Interviewer: The target is DhaM, the dihydroxyacetone kinase phosphoryl donor subunit from Macrococcus armenti.

Target sequence: MEILIVSHSEDVAKGTKVLLEQMAKDVVVKTTGGINGEIGTSIDDIIEMFDSVEGEAICFYDIGSSKMNIEMALEMNDYSNIHIAHYPVLEGAFLASVESILGKNTDEIFESLAQNFKEKIK

Starting nanobody, numbered sequentially: QVQLQESGGGLVQAGGSLRLSCVASGRGANGKHAVWFRQAPGKERKFVAAILGSLILYAESVKGRFTISRDNAKNTVHLQMNSLKPEDTAVYYCHSVDLSEVKEYWGKGTQVTVSS

Structure prediction before any mutation:
Amino acid sequence: MEILIVSHSEDVAKGTKVLLEQMAKDVVVKTTGGINGEIGTSIDDIIEMFDSVEGEAICFYDIGSSKMNIEMALEMNDYSNIHIAHYPVLEGAFLASVESILGKNTDEIFESLAQNFKEKIK
Amino acid sequence: QVQLQESGGGLVQAGGSLRLSCVASGRGANGKHAVWFRQAPGKERKFVAAILGSLILYAESVKGRFTISRDNAKNTVHLQMNSLKPEDTAVYYCHSVDLSEVKEYWGKGTQVTVSS
Repeated sequence: MEILIVSHSEDVAKGTKVLLEQMAKDVVVKTTGGINGEIGTSIDDIIEMFDSVEGEAICFYDIGSSKMNIEMALEMNDYSNIHIAHYPVLEGAFLASVESILGKNTDEIFESLAQNFKEKIK
Repeated sequence: QVQLQESGGGLVQAGGSLRLSCVASGRGANGKHAVWFRQAPGKERKFVAAILGSLILYAESVKGRFTISRDNAKNTVHLQMNSLKPEDTAVYYCHSVDLSEVKEYWGKGTQVTVSS
């Protein structure tokens, strides 16, 4: 199970990754965000990250423009193994990482996310 | 720089209770996000409990026995540990991450020893 973080801020993406890596030596966290040190997201960087995924992944994002670029990437290729989570980035990715360590599958993790958080509005 | 200081550890009989505190100080310090880890001798560091915004999460081994809470006015996070068992013996660490600077902070740890 891989955890993917797409943020318009490079620092938010990397800071979240640092926290998650303390949780599990076996959880794989990949991040993308920022454009040359400034705010933004790159659809090419998202595609590169999605192409690097081995197996199943859960992808978190921070804001609507990040979501839009993710949706565009999903339209360009078949990423049926990448599951988009509409939940808070830090809190949601932390919960998903803990449950991944416990051996829960994607469906079980999404049930836990729904029980703990209100889904982001589209 | 944020500085974290744990307190409240000690020696206690099985079935007893301890309350750990983690005080955050320094520029940019806040108590909104904190994670407790523990490390037993010869073992890797393991997650115990977290408070992240409104999320409260516990490791399965401590659920129902430990309670994490926050005092925002004092930038302090507490871990109330009840019904302690010998397997809870460890050094307990407070951990925080500053997302704006990608900087992590650890306390020095506090020893908890539970005798049978």

Designer: All structures and binding outcomes here are predictions, with no measured affinities behind them.

Interviewer: What happens with A50Y in the nanobody's CDR2 and V102K in CDR3?

Designer: The modelled interface deteriorates sharply. In the reference, the best design so far, Ala50 rests against target Phe94, and Val102 against target Asp11, Lys14 and Gly15. The variant has no reliable pose. Tyrosine may be too bulky, or lysine repelled by Lys14.

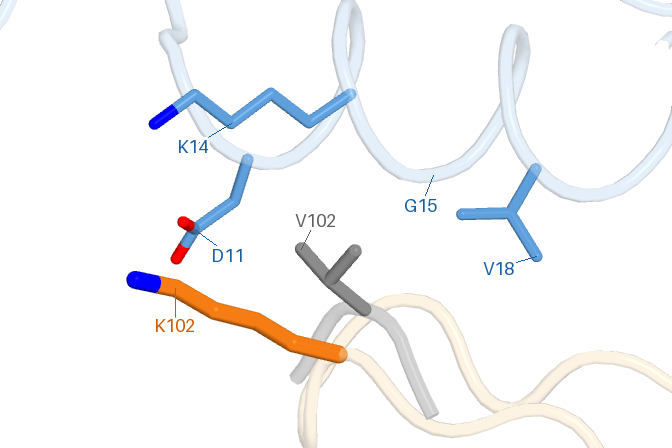
V102K overlaid on the earlier pose near Asp11, Lys14, Gly15 and Val18, with the old side chain gray, the new orange and target residues blue. These views use one predicted model apiece and draw its polar contacts as dashes; the description keeps to bonds found in a majority of the models.

Interviewer: What about L57A, in CDR2?

Designer: It is predicted to be strongly deleterious. Leu57 covers a hydrophobic helical patch of target Phe94, Leu95 and Val98. Alanine is probably too short to do that, and the complex cannot be modelled confidently.

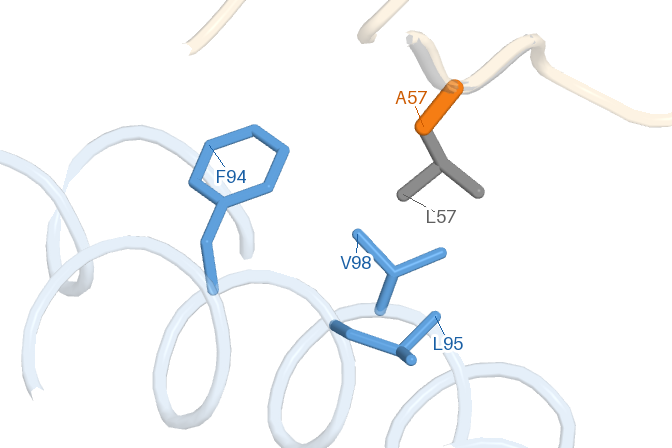
L57A overlaid on the earlier pose beside target Phe94, Leu95 and Val98.

Interviewer: And G53E in CDR2 with E104D in CDR3?

Designer: The modelled interface deteriorates. Gly53 grazes target Glu91, while Glu104 touches target Val18 and hydrogen-bonds to Gln22. The new pose is uncertain. A carboxylate near Glu91 could be repelled, and aspartate might fall short of Gln22.

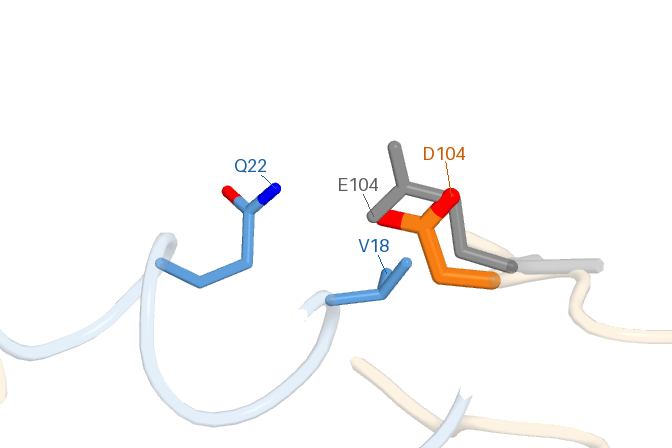
E104D with target Val18 and Gln22.

Interviewer: How does L99I fare, in CDR3?

Designer: The modelled interface improves, making this the reference. Ile99 keeps leucine's contacts with target Gly15 and Leu90 and adds Val12, although binder Val97 loses Gly15. Branching nearer the backbone seems to suit this nonpolar spot.

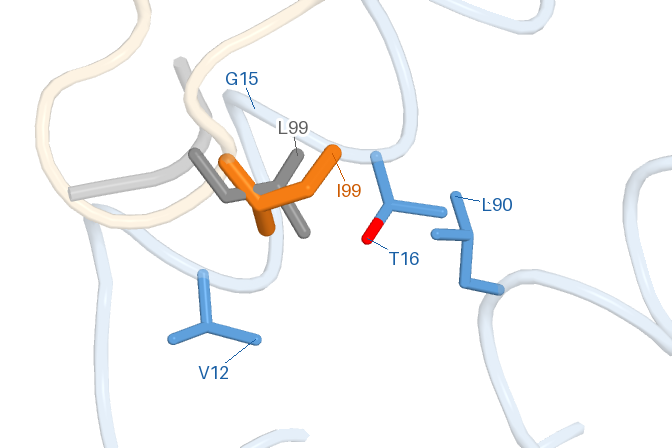
L99I among target Val12, Gly15, Thr16 and Leu90.

Interviewer: Next, A50L with L57M?

Designer: Together they are predicted to be highly deleterious. Both original residues meet target Phe94, with Leu57 also reaching Leu95 and Val98, and no dependable pose remains. The replacements are hydrophobic, so shape may matter: leucine could crowd position 50, or flexible methionine fit less snugly.

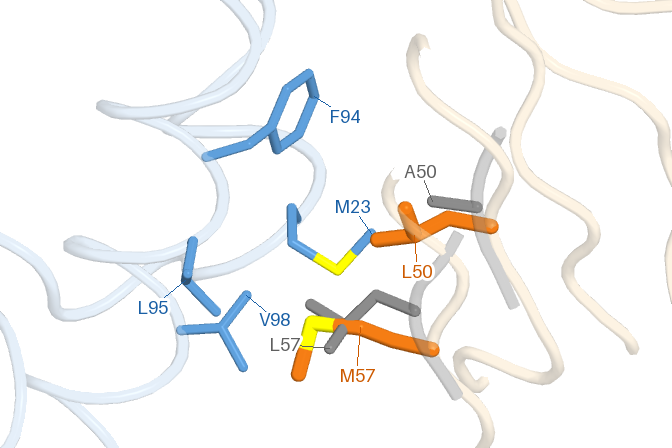
A50L and L57M near target Met23, Phe94, Leu95 and Val98.

Interviewer: What do L52I and L55Q do in CDR2?

Designer: They make the modelled interface deteriorate greatly. Leu52 sits on target Phe94, and Leu55 on target Glu91, Asn116 and Phe117. The variant cannot be placed with confidence. Polar glutamine may suit Phe117 poorly, or isoleucine's branch may disturb the fit.

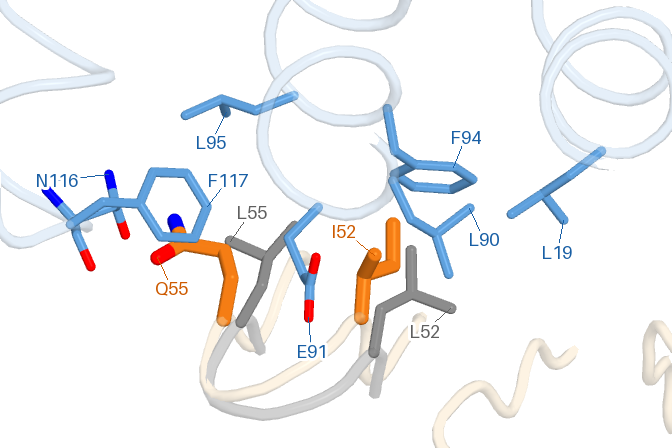
L52I and L55Q overlaid on the earlier pose near target Glu91, Phe94, Asn116 and Phe117.

Interviewer: Suppose L52N comes with S100Y, in CDR3?

Designer: That pair is predicted to be deleterious. The nanobody adopts a different pose, where Asn52 still touches target Phe94, adds Met23, and hydrogen-bonds to Gln22 and the Leu19 backbone. Ser100 brushes target Asp11, whereas Tyr100 has no stable partner. New hydrogen bonds need not mean a better complex.

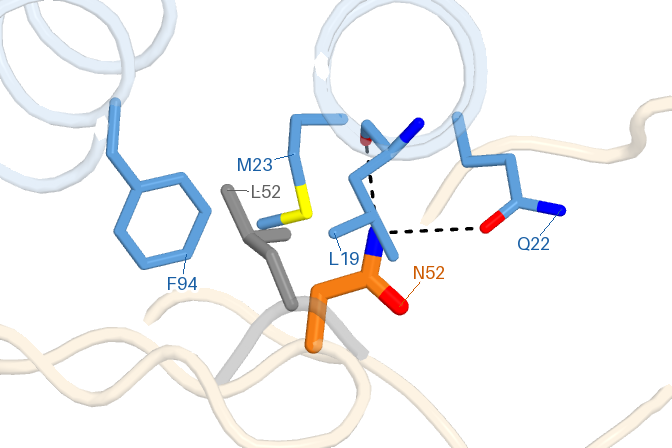
L52N by target Leu19, Gln22, Met23 and Phe94, with the old binder overlaid on the new pose.

Interviewer: And V35G, in CDR1?

Designer: The modelled interface deteriorates severely. Val35 also leans on target Phe94, and with glycine no trustworthy pose emerges. Removing the side chain probably leaves a cavity beside the ring and may loosen the nanobody's strand.

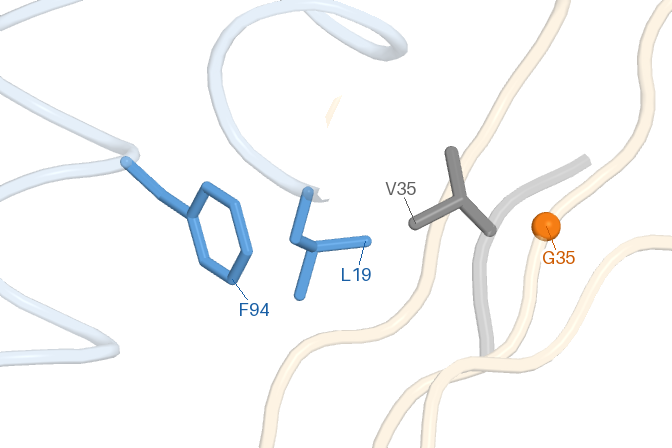
V35G near target Leu19 and Phe94.

Interviewer: What about H33S in CDR1, combined with A50Y?

Designer: The predicted effect is strongly deleterious. His33 lies against target Leu90 and Ala50 against Phe94, and the variant's placement is unreliable. Serine offers less surface, but every enlargement of Ala50 has accompanied a large loss. That suggests crowding, though none was made alone.

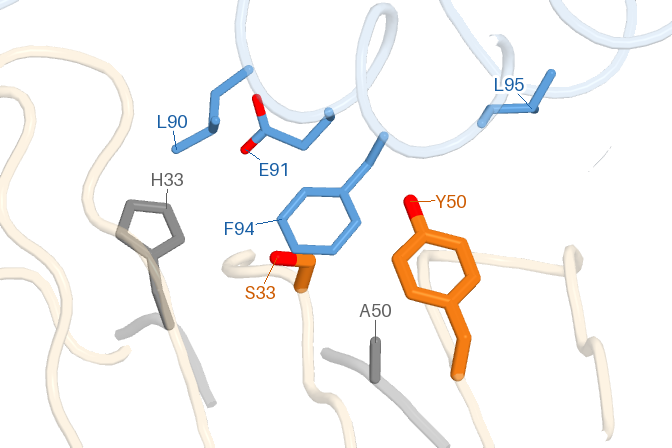
H33S and A50Y near target Leu90, Glu91, Phe94 and Leu95.

Interviewer: How about L52I with V102L?

Designer: The modelled interface deteriorates drastically. Leu52 meets target Phe94 and Val102 meets target Asp11, Lys14 and Gly15, but the variant finds no convincing pose. Isoleucine at 52 is a recurring suspect, although the larger Leu102 could also fit badly.

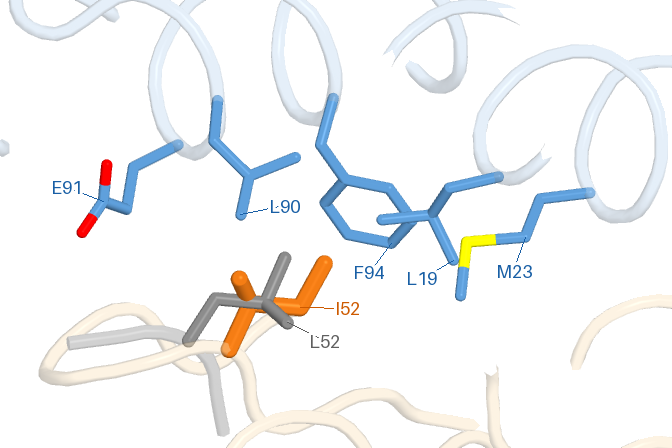
L52I near target Leu19, Met23, Leu90, Glu91 and Phe94.

Interviewer: And I99V with V102R?

Designer: They are predicted to be deleterious. Val99 retains target Val12, Gly15 and Leu90. Arg102 keeps valine's partners and forms a salt bridge with target Asp11, but brings positive charge close to Lys14. That repulsion, or the smaller Val99, may outweigh both the bridge and some extra hydrophobic contacts elsewhere.

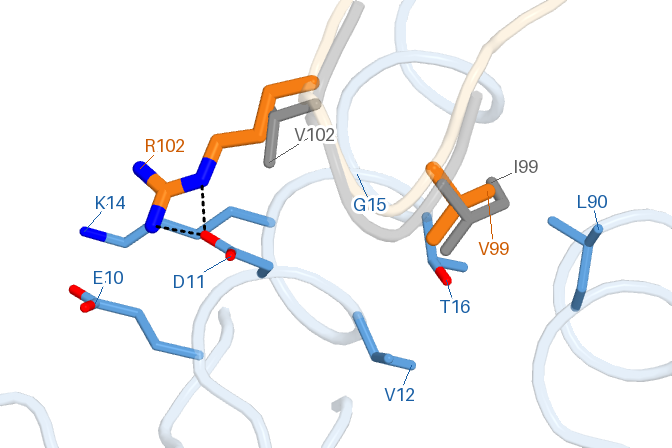
I99V and V102R near target Asp11, Val12, Lys14, Gly15 and Leu90.

Interviewer: What follows from L55F and S100E?

Designer: The modelled interface improves, and both enter the reference. Like leucine, Phe55 contacts target Glu91, Asn116 and Phe117, and binder Leu52 gains Glu91. Glu100 only skims target Asp11, as serine does, and now Val12. An aromatic ring beside Phe117 is a plausible benefit, but neither edit is isolated.

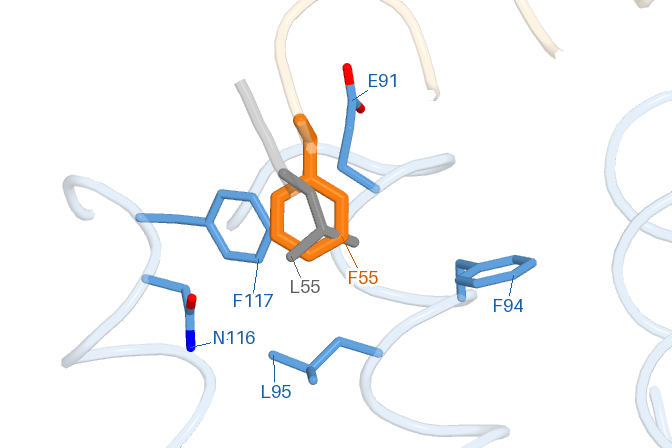
L55F among target Glu91, Phe94, Leu95, Asn116 and Phe117.

Interviewer: Then L52T with F55I?

Designer: This round is predicted to be very deleterious. In the reference, Leu52 spans target Leu19, Leu90, Glu91 and Phe94, while Phe55 reaches Glu91, Asn116 and Phe117. The replacements give no credible pose. Both are smaller and branch near the backbone, so they may underfill this surface.

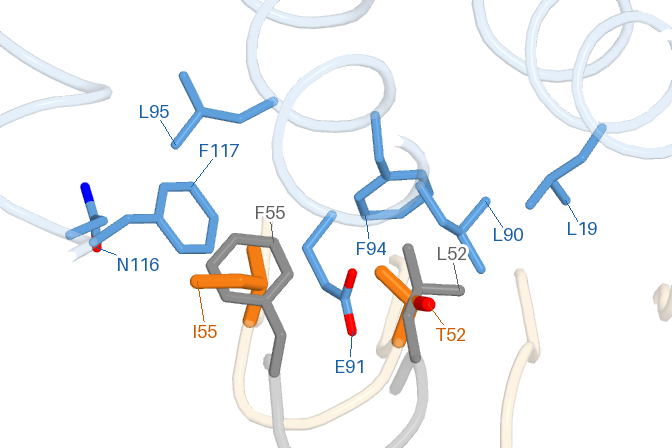
L52T and F55I near target Leu19, Leu90, Glu91, Phe94 and Phe117.

Interviewer: What does I99E do?

Designer: The modelled interface deteriorates dramatically. Ile99 nestles against target Val12, Gly15 and Leu90, which offer no compensating charge. Burying glutamate there is probably costly, and the pose becomes uncertain.

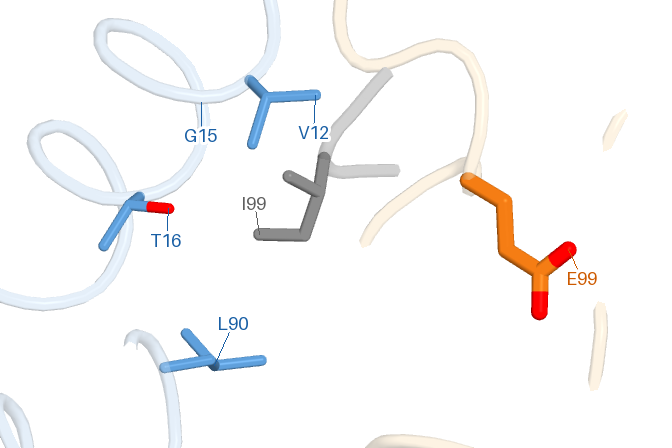
I99E overlaid on the earlier pose beside target Val12, Gly15, Thr16 and Leu90.

Interviewer: And E101K with E104D, both in CDR3?

Designer: The pair is predicted to be beneficial and joins the reference. Neither residue at 101 touches the target consistently, and Asp104 keeps target Val18 while losing the hydrogen bond to Gln22. These contacts do not explain the gain. They do suggest that bond is dispensable, casting suspicion on G53E in the earlier pairing.

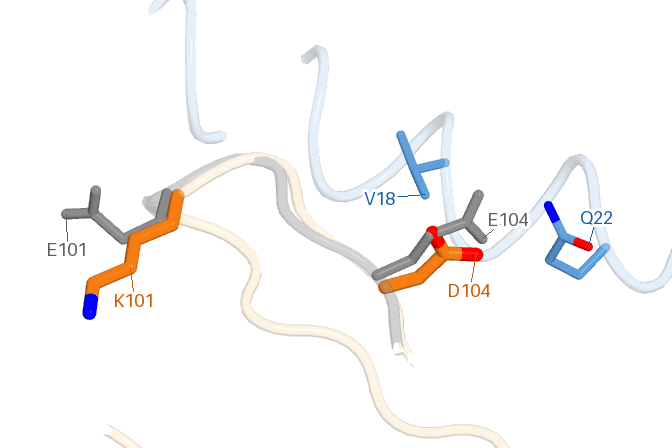
E101K and E104D, with target Val18 and Gln22.

Interviewer: How does N30S fare, in CDR1?

Designer: It is predicted to be neutral, so the reference stands. Neither asparagine nor serine makes lasting contact with the target, which probably explains the indifference.

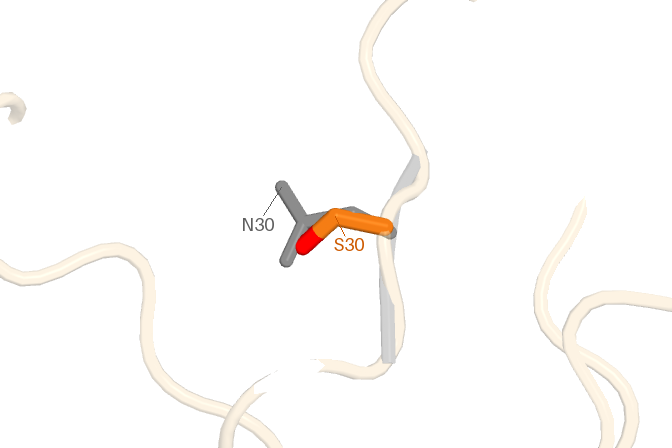
N30S, with no target residue close enough to draw.

Interviewer: And E100L?

Designer: The modelled interface is essentially unchanged, and Glu100 stays. Either side chain only grazes target Asp11 and Val12, and binder Asp104 gains a hydrogen bond to target Gln22 without evident benefit. Position 100 seems not to need its charge.

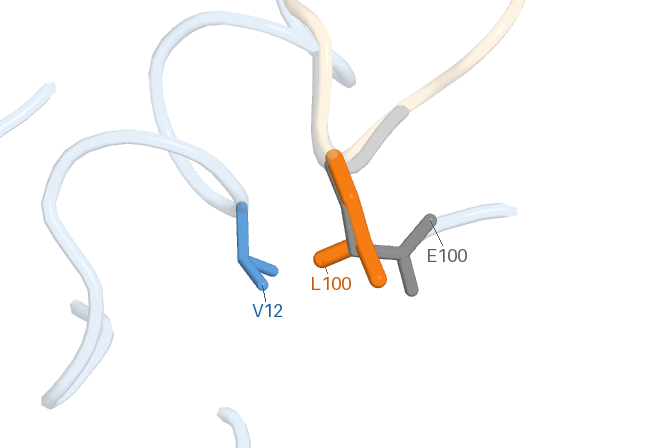
E100L beside target Val12.

Interviewer: Which design comes out best overall?

Designer: The one carrying L55F, L99I, S100E, E101K and E104D. Its modelled interface is confident and greatly improved over the start.

Final sequence: QVQLQESGGGLVQAGGSLRLSCVASGRGANGKHAVWFRQAPGKERKFVAAILGSFILYAESVKGRFTISRDNAKNTVHLQMNSLKPEDTAVYYCHSVDIEKVKDYWGKGTQVTVSS

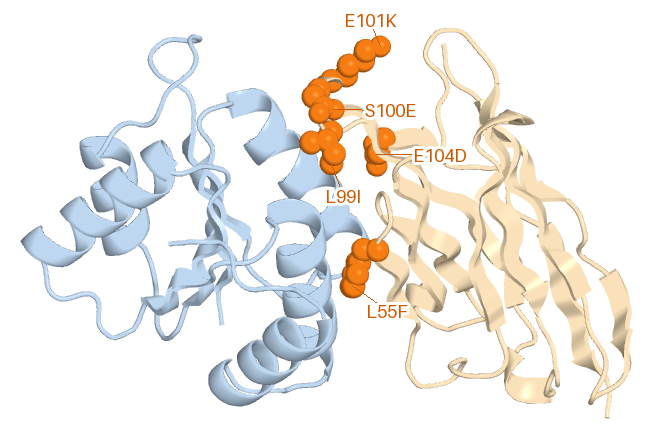
The whole final complex, with the target pale blue, the binder pale orange and side chains that differ from the start as orange spheres.

Interviewer: So what does this target want from a binder?

Designer: The predictions favor closely fitted hydrophobic side chains on its helices. Around target Phe94, that means the binder's Val35, small Ala50, Leu52 and Leu57, with Phe55 toward target Phe117. They favor Ile99 against target Val12, Gly15 and Leu90, and compact Val102 by target Asp11 and Lys14. Binder His33 covers Leu90, while framework Phe37, Arg45, Phe47 and Trp106 line the area around target Gln22 and Met23. Binder positions 30 and 100 appear more tolerant.

They argue most directly against trimming Val35 or Leu57 and against glutamate at 99. On the weaker evidence of paired edits, they also discourage enlarging Ala50, replacing Leu52, and putting long or positively charged side chains at 102.